Q: How does a binder cover a site where greasy methionines and valines lie among charged side chains and backbone groups that need polar partners? The target is a peptidase S24/S26A/S26B/S26C domain-containing protein from a Chloroflexota bacterium, and the binder is a nanobody.

The target sequence: MLLPLMNAVGAFSWNSELPSGRNPFWIRDEALAGVGLHAGDAVSVDTRAEVRDGDLVVVEIELDGDSVRTARRYFTAGDRVRLEGAGEGVEPLDLAADSVMVMGVIAARLRFRAADDPPVEEPL

The starting nanobody: QLQLVESGGGLVQAGGSMRLSCAASRNIDDLILGWHRQAPGKQRELVAKIYDDKTNYADSVKGRFTISRDNTKNTVYLQMNSLKVEDTAVYYCAANDVSYGDRYWGQGTQVTVSS

Co-folded model of the target and the binder:
């Protein structure tokens, strides 16, 4: 369902229309449905923010030889990272910290307007 | 369009070192960059990846390989030390767009480690 900029990386980018250090990211699952983020929603990710416990983050992790990208609530304990969903039935992930790559902190949701208008950041 | 061009591969003796380079055709600040390898008869596997200042390594290369990047040159590097015959493979540079996850690959560079 969620399509990139019509399959053309570099042909269109909202990075220049968002605040510095912000990247758009499309939610692909229901892991954060409990905080109102559903598959097909877009978020603004702060790539420069220091990650803190309880933050909503976009991560890339390695599972069974594949890179998996997901959005989760982030917690640390020593050299471990716990990635939690928000909602019933979302299984937490407990991973070695060096196997989790944090893409950034979810700072806002994006609302799209008429064609050719940049999206608007809205509070979560 | 993103083009990736690897260089630096070749023949090296076991225990030796080699550095691979990958030049990107555009700014790489907003990309996840990585190296994968494919040995004959095996599936392609992740070797290392880097985003911002964060890195991940395959267990088989930890402590021996280092990924780095120079954003002013739009280039990502793989420094390979203490090479083993098992490191023999075609090494591919890879990049992902952060927003959409579209992946781009270079043509690959052969690394051959002789005993």
């Amino acid at each position: 369902m969620l399509l990139p900029l019509m399959n053309a990386v570099g042909a269109f980018s909202w990075n220049s229309e968002l605040p510095s250090g912000r990247n758009p990211f499309w939610i692909r699952d229901e892991a954060l449905a409990g905080v109102g983020l559903h598959a097909g929603d877009a978020v603004s990710v702060d790539t420069r923010a220091e990650v803190r416990d309880g933050d909503l983050v976009v991560v890339e992790i390695e599972l069974d030889g594949d890179s998996v990208r997901t959005a989760r609530r982030y917690f640390t304990a020593g050299d471990r990272v716990r990635l939690e969903g928000a909602g019933e039935g979302v299984e937490p992930l407990d991973l070695a910290a060096d196997s989790v790559m944090v893409m950034g902190v979810i700072a806002a949701r994006l609302r799209f307007r008429a064609a050719d208008d940049p999206p608007v950041e809205e509070p979560l | 369009q993103l083009q990736l061009v690897e260089s630096g591969g070749g023949l090296v003796q076991a225990g030796g070192s080699m550095r691979l380079s990958c030049a990107a055709s555009r700014n790489i600040d907003d990309l996840i960059l990585g190296w994968h390898r494919q040995a004959p008869g095996k599936q392609r596997e992740l070797v290392a990846k880097i985003y911002d200042d964060k890195t991940n390594y395959a267990d088989s290369v930890k402590g021996r390989f280092t990924i780095s990047r120079d954003n002013t040159k739009n280039t990502v590097y793989l420094q390979m030390n203490s090479l083993k015959v098992e490191d023999t493979a075609v090494y591919y540079c890879a990049a992902n767009d952060v927003s959409y996850g579209d992946r781009y690959w270079g043509q690959g560079t052969q690394v051959t480690v002789s005993s």

A: It has to bury hydrophobic surface while satisfying the polar groups nearby. Every verdict on binding here comes from a computed assessment of a predicted structure, with nothing measured. Each round is compared with the baseline, the best design so far, and only advantageous edits carry forward. Numbering is sequential along each chain, with no antibody scheme.

Q: What happens with Ile32→Leu/Val98→Leu in the binder?

A: Ile32 in CDR1 and Val98 in CDR3 both rest against target Met103, and Val98's backbone hydrogen-bonds to target Arg69. The pair is predicted to be advantageous and becomes the baseline. Leu32 adds target Met101, while Leu98 adds target Asn23 and Val45. The leucines probably fill the space better, though their contributions cannot be separated.

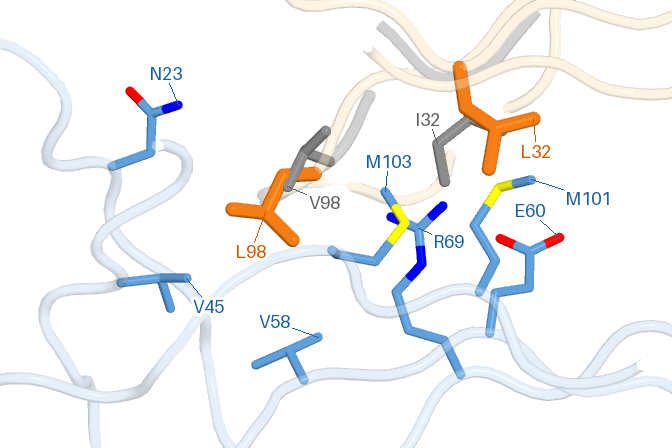
Ile32→Leu/Val98→Leu, with old side chains gray and new ones orange, beside target Asn23, Val45, Met101 and Met103 in blue. Throughout, dashed lines are the polar contacts of just the one model drawn; a bond that most other predictions lack is treated as absent in the text.

Q: How about Tyr100→Trp/Asp102→His in CDR3?

A: Tyr100's backbone bonds to target Arg28, while Asp102 has no lasting partner. This is predicted to be severely damaging. The nanobody can no longer be placed reliably, so there are no contacts to explain why.

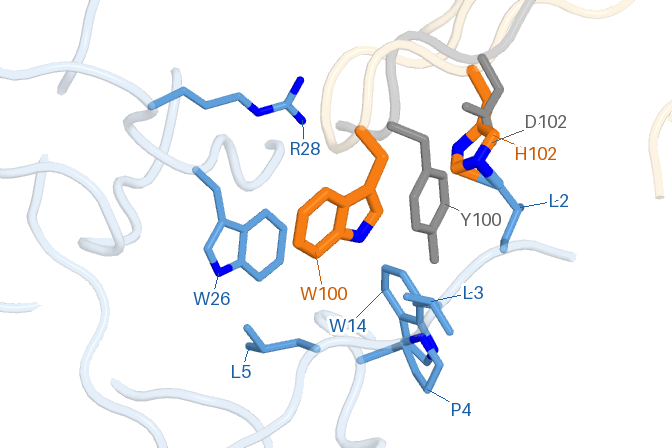
Tyr100→Trp/Asp102→His with target Leu3, Trp26 and Arg28.

Q: And Thr55→Met/Leu98→Trp?

A: Thr55 in CDR2 grazes target Met101; Leu98 sits against target Asn23, Val45 and Met103. The round is predicted to be damaging. Met55 stays peripheral, and Trp98 adds target Phe25 and Thr47, but CDR3 loses hydrogen bonds to target Arg69 and Pro24. The bulky ring may push the loop out of register.

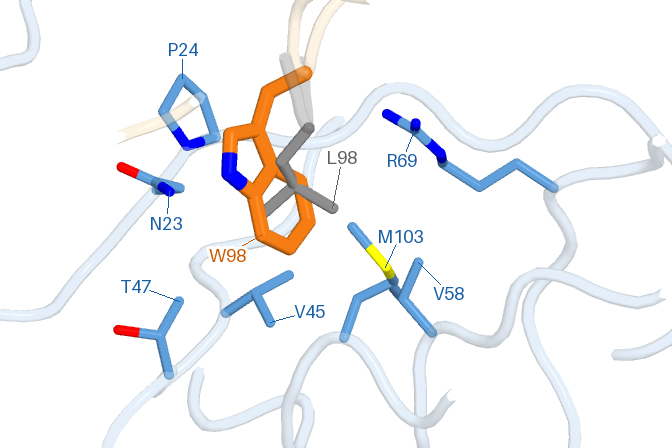
Leu98→Trp with target Asn23, Val45, Thr47 and Met103.

Q: What does Tyr100→Gly/Gly101→Tyr do?

A: Tyr100 has its backbone bond to target Arg28, and Gly101 only brushes target Arg28 and Arg69. The swap is predicted to be tolerated, leaving the baseline unchanged. Gly100 keeps the bond and Tyr101 lies against that same Arg28, but the binder shifts and Leu98 leaves target Val45 and Met103. Gains and losses may cancel.

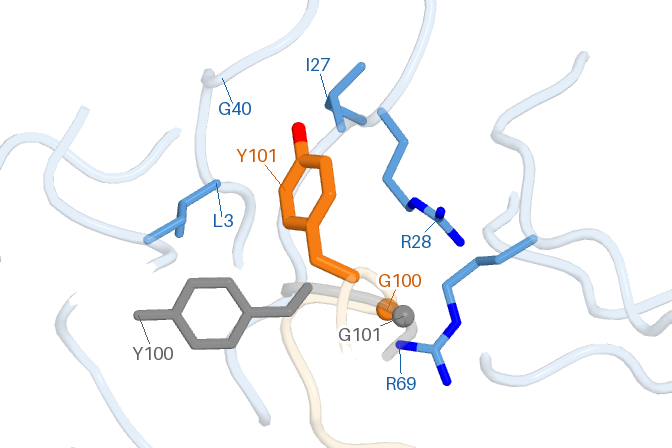
Tyr100→Gly/Gly101→Tyr near target Arg28 and Arg69, with the old binder overlaid on the new pose.

Q: What about Tyr51→Phe/Ser99→Arg?

A: Tyr51 in CDR2 covers target Met101 and Met103. Ser99 in CDR3 touches target Pro24 and Trp26, bonding to the proline's backbone. In the prediction, the pair is severely damaging, and no dependable arrangement emerges. Arginine may be too large here, or the tyrosine hydroxyl may matter.

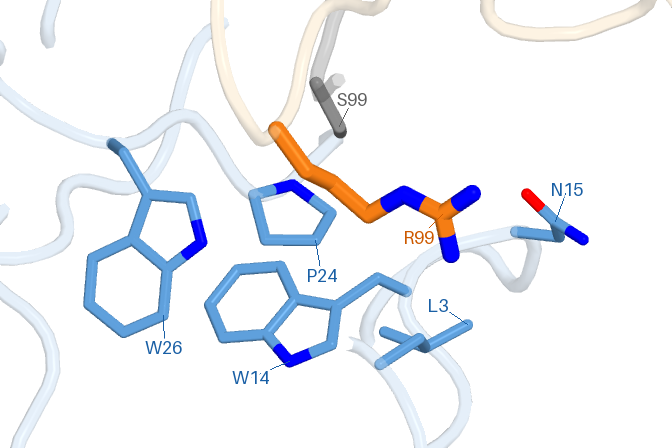
Ser99→Arg with target Pro24 and Trp26.

Q: How does Asp97→Ala/Gly101→Tyr fare?

A: Asp97 in CDR3 bonds through its backbone to target Arg69, and Gly101 skims target Arg28 and Arg69. These edits are predicted to be advantageous and are kept. Ala97 retains the bond, Tyr101 meets target Phe25, Arg28 and Arg69, and binder Tyr100 and Tyr104 gain target Gly10 and Val9, respectively. The new ring plausibly gives the arginines a broad surface, but neither edit appears alone.

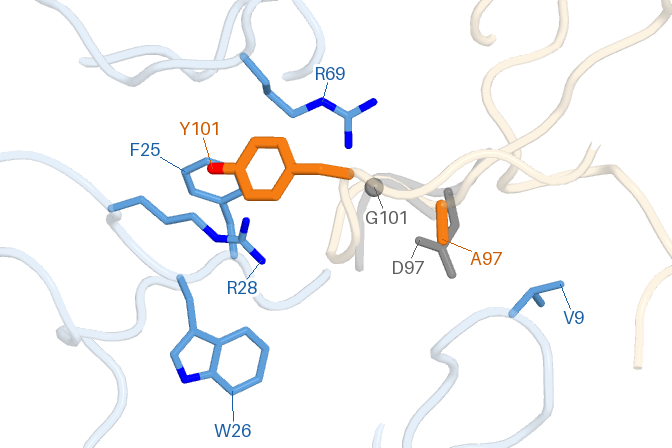
Asp97→Ala/Gly101→Tyr with target Phe25, Arg28 and Arg69.

Q: And Tyr51→His/Tyr100→Gln?

A: Tyr51 covers target Met101 and Met103, while Tyr100 now lies against target Met6, Gly10 and Phe12, its backbone bonded to target Arg69. The combination is predicted to be strongly damaging. His51 gains target Thr47 and a bond to the Met103 backbone but leaves Met101; Gln100 merely grazes Arg69. Lost hydrophobic coverage is a likely cause.

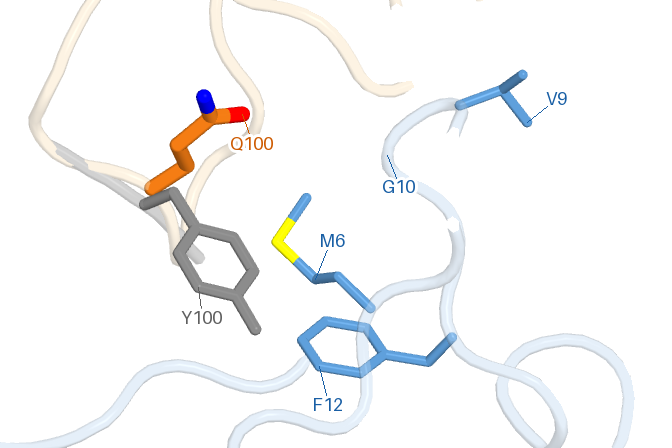
Tyr100→Gln with target Met6, Gly10 and Phe12.

Q: What of Leu98→Ile by itself?

A: Leu98 nestles among target Asn23, Phe25, Val45, Val58 and Met103. Its isomer is predicted to be damaging. Ile98 loses the phenylalanine while keeping the rest, which suggests that branching next to the backbone suits this pocket less well.

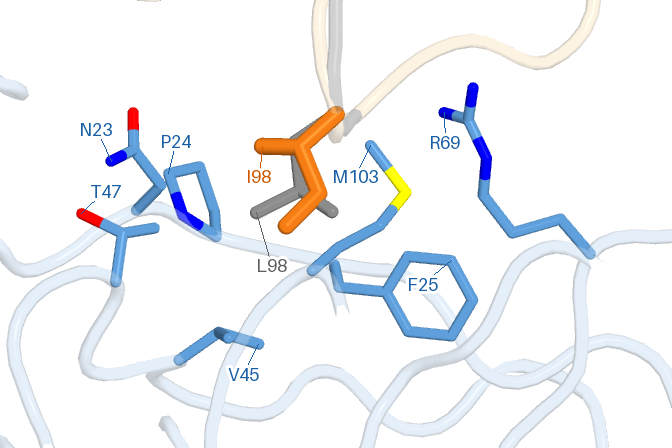
Leu98→Ile with target Asn23, Phe25, Val45 and Met103.

Q: And Lys54→Arg in CDR2?

A: Lys54 leans on target Val102. Predicted to be advantageous, this edit joins the baseline. Arg54 hydrogen-bonds to the backbones of target Thr47 and Val102, probably because its broad guanidinium group can bridge carbonyls that lysine does not.

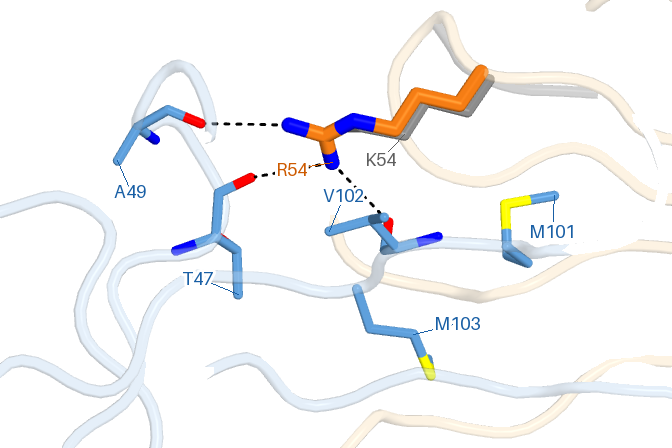
Lys54→Arg with target Thr47 and Val102.

Q: What comes of Asp52→Tyr/Thr55→Ile?

A: These CDR2 residues make only glancing contact, Asp52 with target Thr47 and Thr55 with target Met101. The pair is predicted to be advantageous and carries forward. Tyr52 bonds to target Thr47 and lies against it and Arg48, while Ile55 remains marginal. The contacts point to the tyrosine's added surface, although the round does not isolate it.

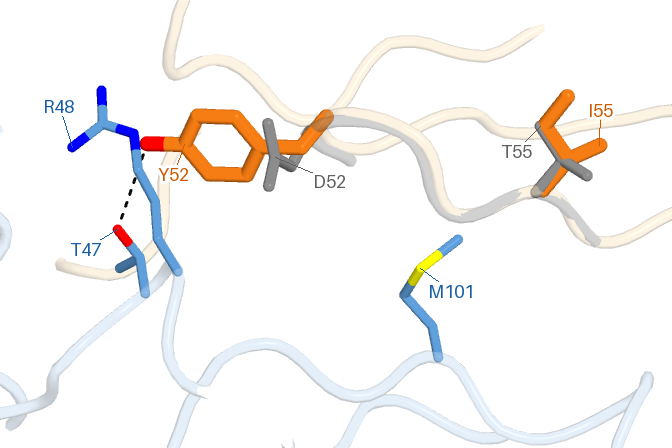
Asp52→Tyr/Thr55→Ile with target Thr47, Arg48 and Met101.

Q: How about Tyr51→Arg/Tyr104→Ile?

A: Tyr51 spans target Thr47, Met101 and Met103, and Tyr104 in CDR3 covers target Ala8 and Val9; each also bonds to target backbone. Replacing both is predicted to be severely damaging. Arg51 holds only target Met103, Ile104 finds no stable partner, and binder Arg54 loses its bridge. The rings seem to combine packing and hydrogen bonding in a way these replacements do not.

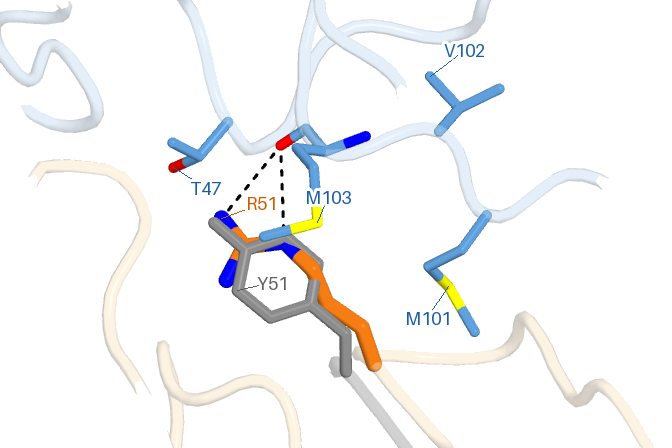
Tyr51→Arg with target Thr47, Met101 and Met103.

Q: What happens with Arg54→Trp/Ala97→Asp?

A: Arg54 bridges target Thr47 and Val102, and Ala97's backbone bonds to target Arg69. The predicted effect is damaging. Asp97 keeps its bond, and Trp54 reaches target Val51 and still bonds to Val102, but the hydrogen bonds from binder positions 52 and 54 to target Thr47 disappear. Extra hydrophobic contact may not repay that loss, and the returning aspartate could share the blame.

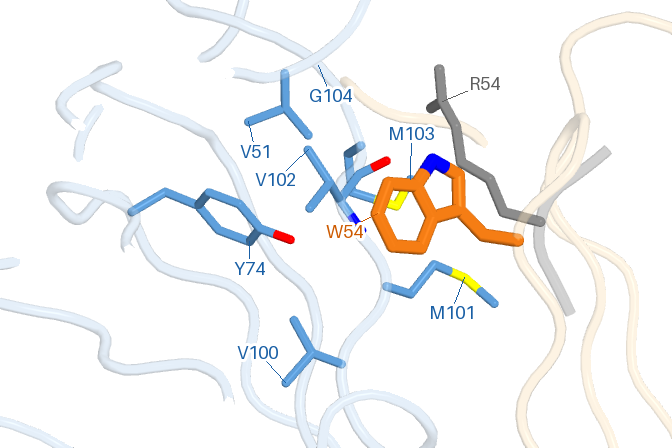
Arg54→Trp with target Val51, Met101 and Val102.

Q: And Leu32→Tyr/Ser99→Met?

A: Leu32 touches target Met101 and Met103; Ser99 meets target Phe12 and bonds to the Pro24 backbone. This round is predicted to be strongly damaging. Tyr32 adds a bond to target Glu60, but Met99 cannot make serine's side-chain bond, and binder Leu98 slips from target Val58. The larger residues may crowd the interface.

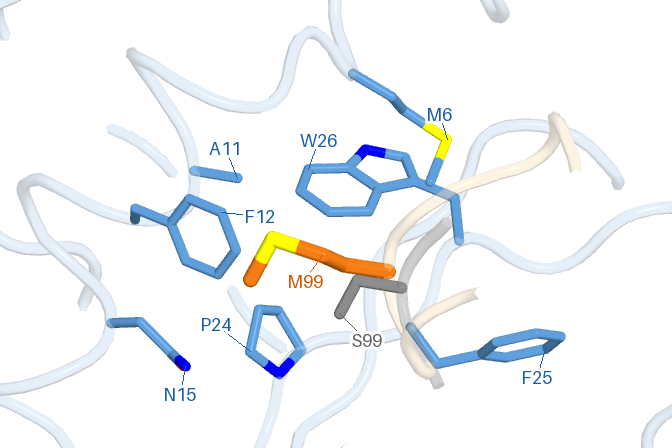
Ser99→Met with target Ala11, Phe12 and Pro24.

Q: What about Tyr51→Val/Asn56→Tyr?

A: Tyr51 spans target Thr47, Met101 and Met103. Asn56 in CDR2 touches target Ser99 and Met101 and bonds to the target Asp98 backbone. Together the edits are predicted to be severely damaging. Val51 keeps the methionines but loses the threonine and its bond to target backbone, while Tyr56 turns to target Glu62. CDR2 apparently loses its polar anchoring.

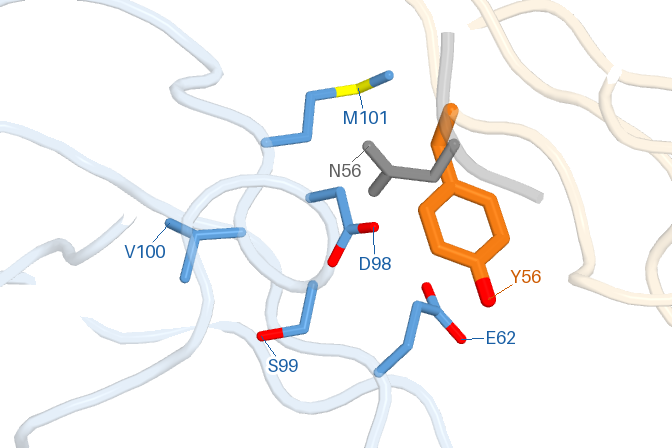
Asn56→Tyr with target Glu62, Asp98, Ser99 and Met101.

Q: How does Asn96→Asp/Tyr104→Val fare?

A: Asn96 in CDR3 hydrogen-bonds to target Arg69, and Tyr104 covers target Ala8 and Val9. The pair is predicted to be tolerated, with no clear gain, so the baseline stands. Asp96 forms a salt bridge with that arginine but approaches the negative target Glu60, and Val104 disengages. Repulsion and lost packing may offset the attraction.

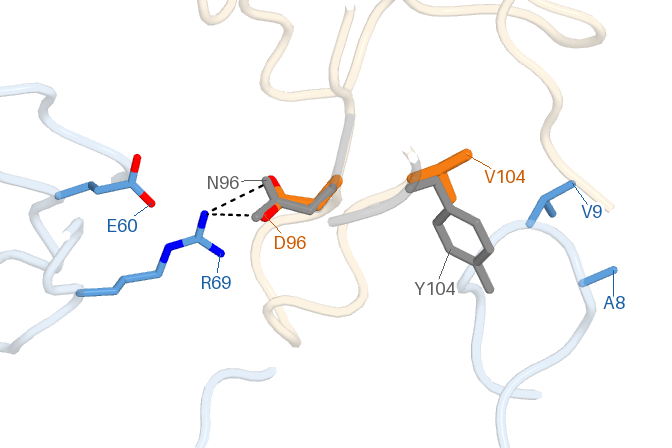
Asn96→Asp/Tyr104→Val with target Ala8, Val9, Glu60 and Arg69.

Q: And Tyr52→Asn/Asn56→Gln?

A: Tyr52 engages target Thr47 and Arg48, and Asn56 engages target Asp98, Ser99 and Met101. These edits are predicted to be damaging. Asn52 bonds to the target Thr47 backbone without the ring's packing, and Gln56 retains only target Ser99. Thinner CDR2 contact is the likely cost.

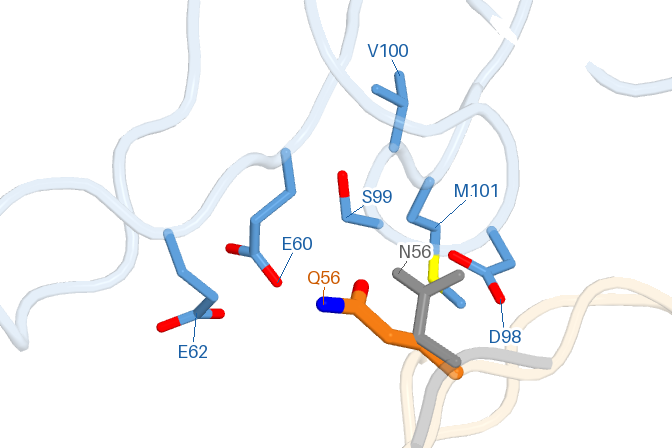
Asn56→Gln with target Asp98, Ser99 and Met101.

Q: What does Arg26→Val do?

A: Arg26 in CDR1 has no consistent target partner. Valine is predicted to be tolerated, making little difference, and is not kept. It only brushes target Val9, so the position is probably peripheral.

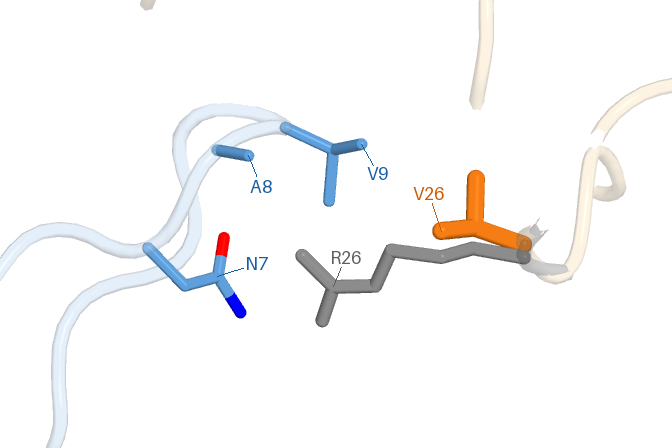
Arg26→Val with target Asn7, Ala8 and Val9.

Q: Which design comes out best overall?

A: The one carrying Ile32→Leu/Asp52→Tyr/Lys54→Arg/Thr55→Ile/Asp97→Ala/Val98→Leu/Gly101→Tyr. It is predicted to be far better than the start, with a confidently modelled interface.

Its sequence: QLQLVESGGGLVQAGGSMRLSCAASRNIDDLLLGWHRQAPGKQRELVAKIYYDRINYADSVKGRFTISRDNTKNTVYLQMNSLKVEDTAVYYCAANALSYYDRYWGQGTQVTVSS

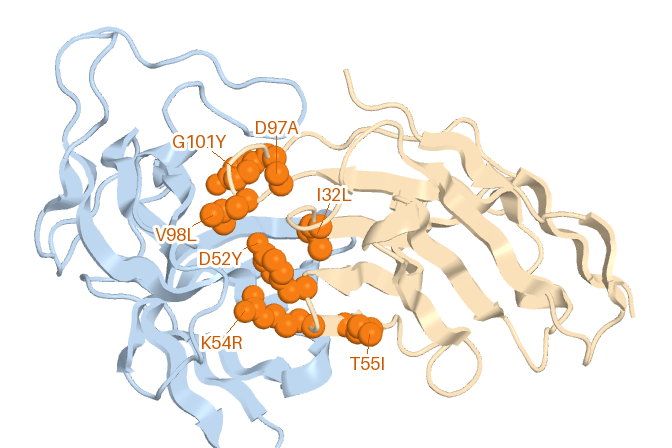
The whole final complex, with the target pale blue, the binder pale orange and side chains that differ from the start as orange spheres.

Q: So what does this target want from a binder?

A: The predictions favor closely fitted hydrophobic cover over target Met101 and Met103, supplied by binder Leu32, Tyr51 and Leu98. Shape matters at binder position 98, where leucine outperforms even isoleucine. Around that center they favor tyrosines: Tyr52 at target Thr47 and Arg48, Tyr100 near target Met6, and Tyr101 against target Arg28 and Arg69.

They also favor side chains that hydrogen-bond to target backbone, namely binder Arg54, Asn56 and the small Ser99. Binder Lys49 pairs with target Glu60 and Glu62, and binder Lys62 with target Asp98, though no round tests these salt bridges.

The predictions argue against extra bulk at binder positions 32, 56, 98 and 99, against replacing Tyr51, and against trading hydrogen bonds for more hydrophobic surface. Most of those warnings come from paired edits, so the blame on any single position remains an inference.